# Editing a nanobody against bacterial thioredoxin

The nanobody covers a largely hydrophobic patch of thioredoxin, a small redox protein. The patch includes the tryptophan beside the active-site cysteines, a neighboring helix and the loop that follows it.

Target sequence: MVEVITEQNFDKVVMGADLPVLVDFYATWCGPCKQMAPVIEELSEDLEGKALFGKVNVDENINLAQRYKIMQVPTFLFVKDGKVMSRETGGISKEELAEELGVWL

Starting nanobody: DVQLVESGGGLVQPGGSLRLSCAASESVRLTGPIAWYRQGPGEQRELVAVISYLGFMSYADSVKGRFTISRDNAKNMVYLLMSNLRPEDTAVYYCNRLNAEPWGQGTQVTVSS

Structure prediction before any mutation:
């Protein structure tokens, strides 16, 4: 399950999480973002109980995008213990996402 | 119905660079996402890059790392900087609002030795 993240719930859902969190910064006009959405959903089911997943619409959450210097979509942030551990920009495979998350599990 | 005008195409050698420009043909402000597309001989038009009014960008995998889309909202202009060009980048390039008509005439980019 991929949680909808906004400026209002980011601290609670992402920074306050007990598990690693993958945050997908996306836009509705972004083709690669649309292609990645089902990949992220599938990965969230595979890693249920091991990692949390969230998505942020950059056009609706400008201050959050600016805080993390998001310029290109999609951008994936890997957050653990309230810290950004790494980031990936652009479309990537399910296997690459899983490998990067595995570093922080 | 806003028609955009493409310019900056030309003949370049592989590895070369070109900068394409996109302007409105009338005094119409470009306030939404603007995209560059391309169409090679006998091919369908494909999306290359998109830039939002606020500067968020998205790229097709085939051009990621080689092309840079940018915009200057004060000048009402959008650009595509193409670097490390390859023969397969040969196409007519178009700019437009996402999923909009009409299309301009495009600008030809030819990459050949």
């Amino acid at each position: 399950m991929v949680e909808v993240i906004t400026e209002q719930n980011f601290d609670k859902v992402v920074m306050g999480a007990d598990l690693p969190v993958l945050v997908d910064f996306y836009a509705t006009w972004c083709g690669p973002c649309k292609q990645m959405a089902p990949v992220i959903e599938e990965l969230s089911e595979d890693l249920e109980g091991k990692a949390l997943f969230g998505k942020v619409n950059v056009d609706e959450n400008i201050n959050l995008a600016q805080r993390y210097k998001i310029m290109q979509v999609p951008t994936f942030l890997f957050v653990k213990d309230g810290k950004v551990m790494s980031r990936e920009t652009g479309g990537i495979s399910k296997e690459e996402l899983a490998e990067e998350l595995g570093v922080w599990l | 119905d806003v028609q955009l005008v493409e310019s900056g195409g030309g003949l370049v050698q592989p590895g070369g660079s070109l900068r394409l420009s996109c302007a409105a043909s009338e005094s119409v402000r470009l306030t939404g996402p603007i995209a560059w597309y391309r169409q090679g001989p006998g091919e369908q038009r494909e999306l290359v890059a998109v830039i939002s009014y606020l500067g968020f960008m998205s790229y097709a995998d085939s051009v990621k790392g080689r092309f840079t889309i940018s915009r200057d909202n004060a000048k009402n202009m959008v650009y595509l900087l193409m670097s490390n060009l390859r023969p397969e980048d040969t196409a007519v390039y178009y700019c437009n609002r996402l999923n909009a008509e009409p299309w301009g005439q495009g600008t030809q980019v030819t990459v050949s030795s």

Numbering is sequential along each chain, with no antibody scheme. The binder's CDR2 lies across target W29, C30, V58, I62, A65 and the I70–V73 loop, while CDR1 and CDR3 also reach W29. All structures and binding outcomes here come from calculation, and none has been measured.

## 1. R29→P/M57→F/A100→G

Binder R29 in CDR1 and A100 in CDR3 make no lasting contact with the target. M57 in CDR2 rests against target M71 and forms backbone hydrogen bonds with M71 and V73.

Predicted affinity increases over the start, making this the best design so far. F57 keeps those interactions and adds contact with target Q72, while P29 and G100 stay off the interface. The broad ring may cover the loop better, though any of the three edits could contribute.

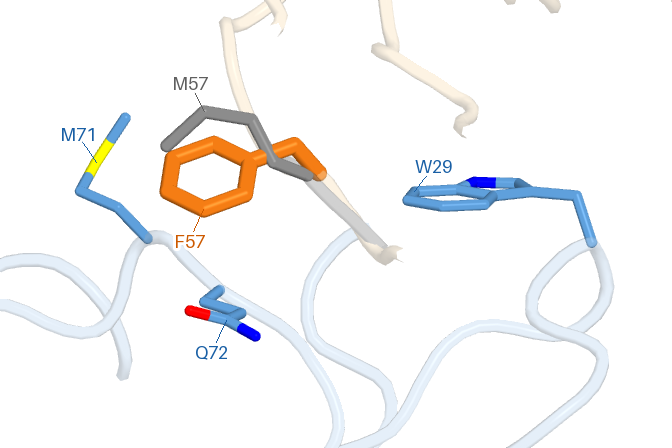
M57→F beside target W29, M71 and Q72, with the old side chain gray, the new one orange and the target's residues blue. Dashes in these pictures mark polar contacts in a single prediction; the text goes by what most predictions agree on, which may be fewer bonds.

## 2. S52→R/F56→V/S58→D

In the binder's CDR2, S52 touches target W29, and S58 touches C30 and V73. Binder F56 sits among target W29, V58, A65, I70 and M71.

Computed binding goes down sharply, and no reliable binding mode emerges. Shrinking the ring while bringing charges onto a greasy surface probably spoils the fit, but the effects cannot be separated.

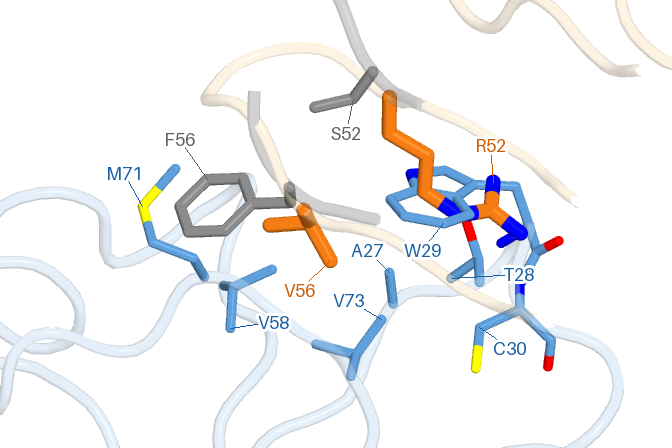
F56→V and S52→R, overlaid on the earlier pose, near target W29, C30, V58 and M71.

## 3. S58→Y

This edit puts a large aromatic where the binder's small S58 meets target C30 and V73.

It is strongly disfavored by the calculation. Y58 keeps both contacts and reaches target W29 and P32, but binder Y59 loses its contact with Q72. The ring may be hard to accommodate in this version of the binder, although the contacts alone do not explain so large a drop.

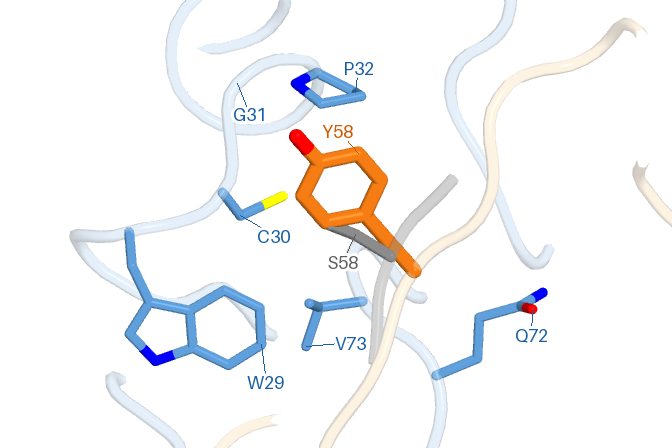
S58→Y among target W29, C30, P32 and V73.

## 4. F56→L

Leucine replaces binder F56, whose ring lies in the hydrophobic hollow lined by target W29, V58, A65, I70 and M71.

The edit is expected to reduce affinity greatly, and the binder's placement becomes uncertain. As a single edit, it suggests that hydrophobicity is not enough here: the hollow seems to suit phenylalanine's size and flat shape.

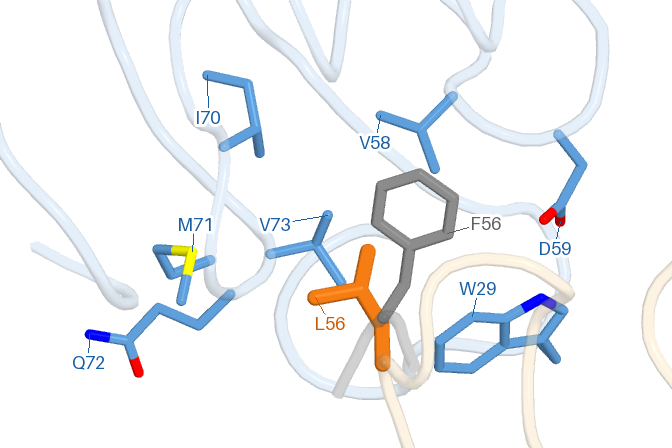
F56→L near target W29, V58, I70 and M71.

## 5. F57→V

Binder F57 lies against target M71 and Q72 and pairs its backbone with M71 and V73. Valine is shorter and branches close to the backbone.

Predicted affinity decreases. V57 retains the hydrogen bonds and the Q72 contact but no longer packs against M71, which suggests that the side chain matters as well as the backbone pairing.

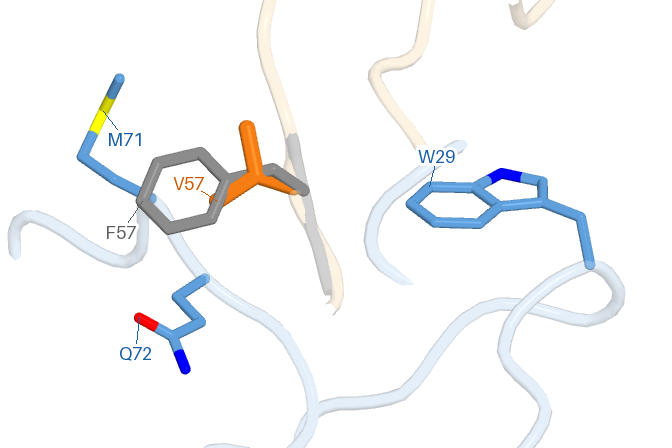
F57→V beside target W29, M71 and Q72.

## 6. G55→P/F56→D/Y59→L

Binder G55 grazes target M71, F56 fills the hollow beside W29, and Y59 leans on Q72.

The combination is computed to be highly unfavorable, with no dependable model of the complex. Burying aspartate among hydrophobic residues is usually costly, and proline may distort a turn that glycine allows.

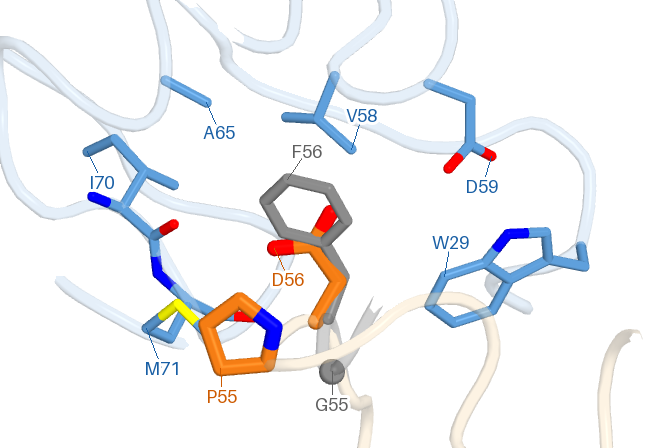
F56→D and G55→P, overlaid on the earlier pose, near target W29, V58, I70 and M71.

## 7. L54→P/F56→P/S58→R

Binder L54 touches I62 on the target's helix, F56 occupies the hollow, and S58 meets target C30 and V73.

Predicted affinity falls steeply, and the calculation cannot place the binder with confidence. The prolines remove large hydrophobic side chains and restrict the backbone, so CDR2 may lose both its packing and its shape.

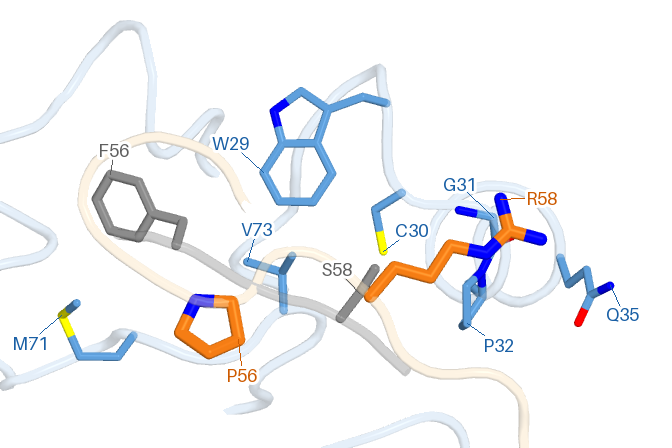
F56→P and S58→R, overlaid on the earlier pose, near target W29, C30, P32 and V73.

## 8. F56→L/S58→E/Y59→E

Leucine again replaces binder F56 in the hollow. Glutamates replace S58, next to target C30 and V73, and Y59, next to Q72.

Computed binding goes down, and the binder shifts. L56 reaches only target W29 and M71. E58 touches W29 and C30 and hydrogen-bonds to the backbone of G31, while E59 has no stable partner.

Binder P33, Y53 and L54 gain contacts with target D59, I62 and Q66, respectively, but S52 leaves W29, and F57 loses its packing and hydrogen bond with M71. The new contacts apparently cannot make up for a partly empty hollow and a loosened loop.

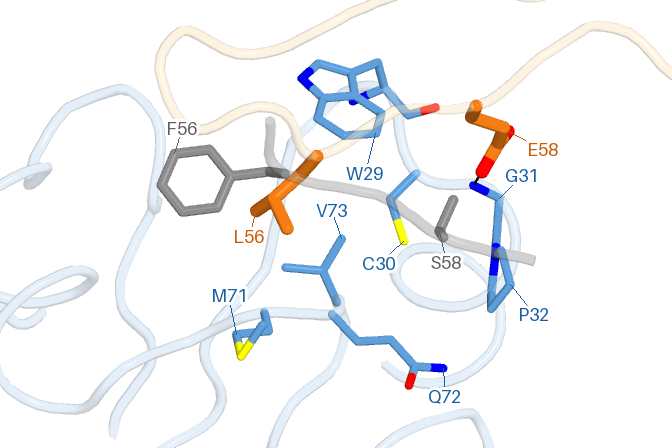
F56→L and S58→E near target W29, C30, G31 and M71.

## 9. S52→G/F57→I/L98→A

Binder S52 and the CDR3 residue L98 both touch target W29, while F57 covers M71 and Q72.

The calculation heavily disfavors this design and finds no convincing pose. Every edit shrinks a side chain, which plausibly loosens the hold on the tryptophan and the loop together.

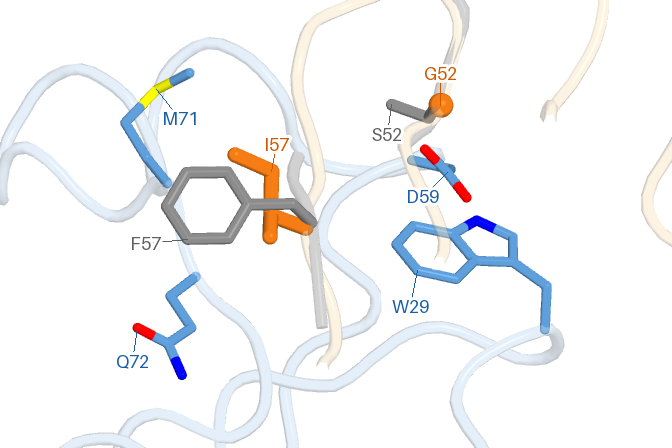
F57→I and S52→G, overlaid on the earlier pose, near target W29, M71 and Q72.

## 10. F57→L

Binder F57, resting on target M71 and Q72, becomes leucine, which is hydrophobic but has no ring.

A large decrease in affinity is predicted. Like valine, L57 keeps the backbone hydrogen bonds and Q72 but loses packing with M71. Both methionine and phenylalanine reach M71, so that contact probably matters. The contacts do not show why leucine fares worse than valine.

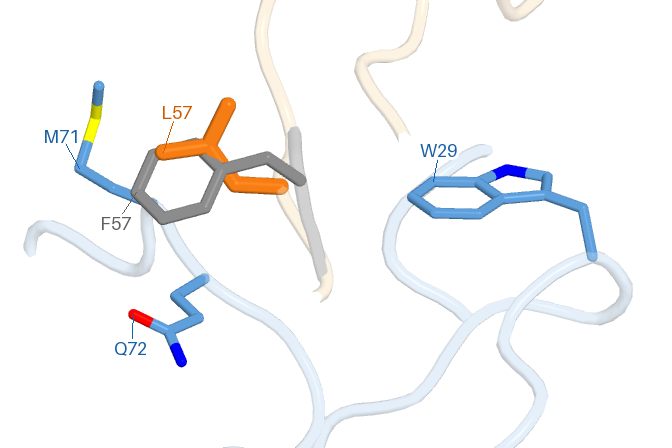
F57→L beside target W29, M71 and Q72.

## 11. P33→V/S58→Y/N99→D

Binder P33 in CDR1 touches target W29, S58 touches C30 and V73, and N99 in CDR3 has no persistent target contact.

Together these edits are expected to enhance affinity, and this becomes the best design so far. V33 stays against W29, and D99 stays off the interface. Y58 touches target W29, C30, P32 and V73 while binder Y59 loses its packing with Q72, just as in design 3.

The same tyrosine contacts thus accompany opposite outcomes, so P33→V, N99→D or both must make the difference. Replacing the proline might let the binder settle differently around W29, but the contacts do not establish this.

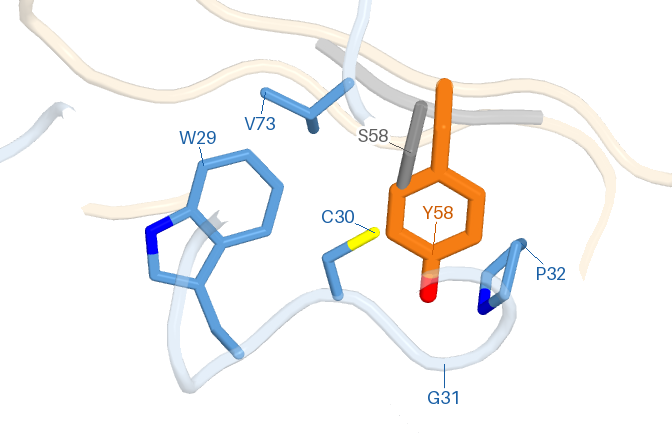
S58→Y among target W29, C30, G31, P32 and V73.

## 12. Y59→F

Binder Y59 now only brushes target Q72, and the edit removes just its hydroxyl.

The change is computed to be favorable and is carried forward in the best design so far. F59 also only skims Q72, so the contacts offer no clear reason for the gain.

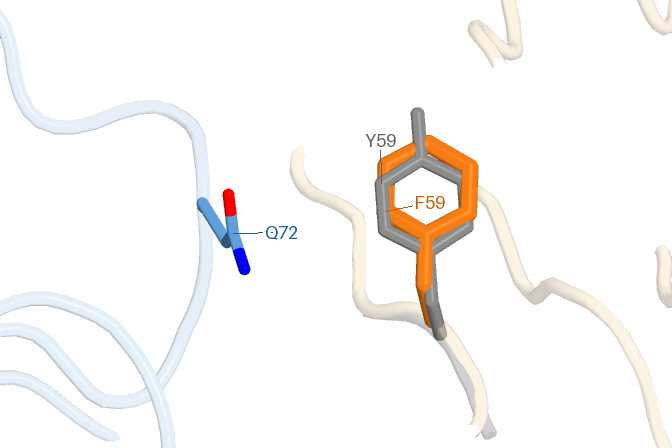
Y59→F beside target Q72.

## 13. V50→L/F56→M/F57→I

Binder V50 touches target W29, F56 fills the hollow, and F57 lies along M71–V73. All the replacements are hydrophobic.

Computed binding drops substantially, and the pose changes. L50 still meets W29. M56 touches target W29, I70, M71 and V73 but misses V58 and A65, and I57 loses its hold on the loop, hydrogen bonds included.

Binder V33, Y53 and L54 pick up target D59, I62 and Q66, while S52 leaves W29 and Y58 leaves C30 and P32. The shift resembles that in design 8, hinting that the ring at binder position 56 helps keep CDR2 in register.

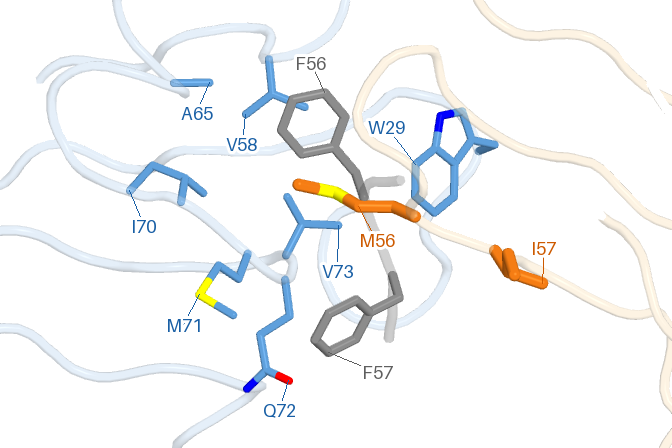
F56→M and F57→I near target W29, V58, I70, M71 and Q72.

## 14. F56→Y/F57→R/Y58→Q

Polar groups enter at binder F56 in the hollow, F57 on target M71 and Q72, and Y58 against W29, C30 and P32.

This set is expected to reduce affinity severely, and it yields no trustworthy pose. The hollow may have no room or partner for a hydroxyl, but losing the neighboring rings could matter just as much.

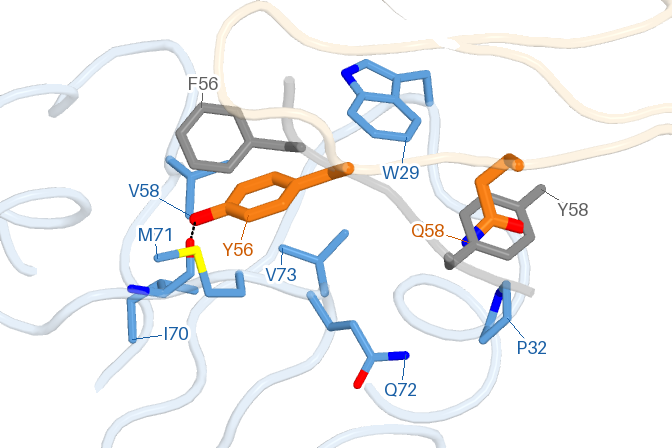
F56→Y and Y58→Q near target W29, P32, V58 and M71.

## 15. G55→I/F56→Y/F59→H

Binder G55 and F59 lightly touch target M71 and Q72, respectively, while F56 sits in the hollow.

Predicted affinity decreases markedly, and the binding mode is unresolved. Isoleucine may strain the glycine turn, and Y56 again brings a polar tip to a nonpolar site. Neither edit is tested alone.

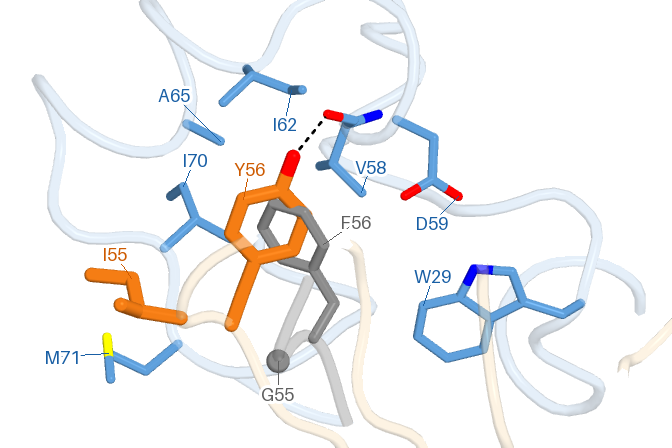
F56→Y and G55→I near target W29, V58, I62, A65 and M71.

## 16. S52→H/G55→A/F57→P

Binder S52 touches target W29, G55 skims M71, and F57 pairs its backbone with M71 and V73.

The result is computed to be very unfavorable, with no well-defined pose. Proline lacks a backbone NH, so it probably disrupts the pairing, and histidine may crowd W29.

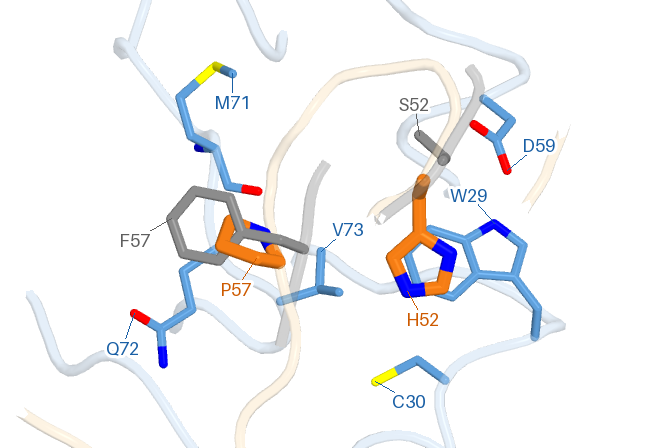
F57→P and S52→H, overlaid on the earlier pose, near target W29, M71, Q72 and V73.

## The overall best and what this target wants

Design 12 is the overall best, carrying R29→P/P33→V/M57→F/S58→Y/Y59→F/N99→D/A100→G. Its interface is modelled with confidence, and its predicted affinity is far higher than the starting design's.

Final sequence: DVQLVESGGGLVQPGGSLRLSCAASESVPLTGVIAWYRQGPGEQRELVAVISYLGFFYFADSVKGRFTISRDNAKNMVYLLMSNLRPEDTAVYYCNRLDGEPWGQGTQVTVSS

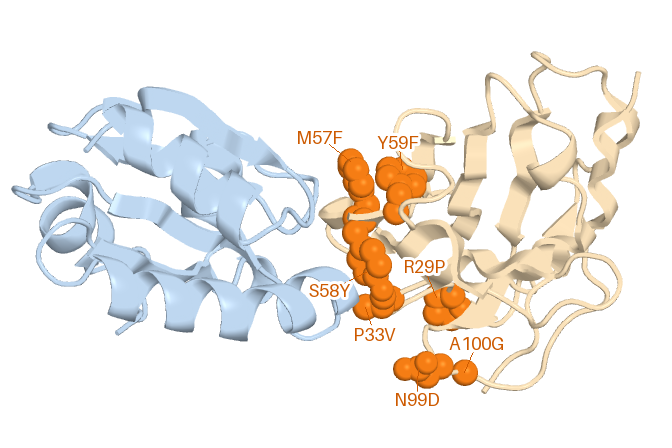
The whole final complex, with the target pale blue, the binder pale orange and the side chains that differ from the start as orange spheres.

The predictions favor a mostly hydrophobic CDR2 centered on binder F56, which fills the hollow formed by target W29, V58, A65, I70 and M71. Every design that replaces it fares worse. They also favor F57, which covers target M71 and Q72 while its backbone pairs with M71 and V73.

Binder V33, V50, S52 and L98 surround target W29, and L54 covers I62, though none of these is tested alone. Y58, against target W29, C30 and P32, is favored only in the company of P33→V/N99→D. At the interface's edge, binder position 59 does better with phenylalanine than tyrosine.

The calculations argue against leucine at binder position 56 and valine or leucine at 57. With less certainty, because the edits come in groups, they also disfavor charges or prolines in CDR2 and anything larger than glycine at binder position 55.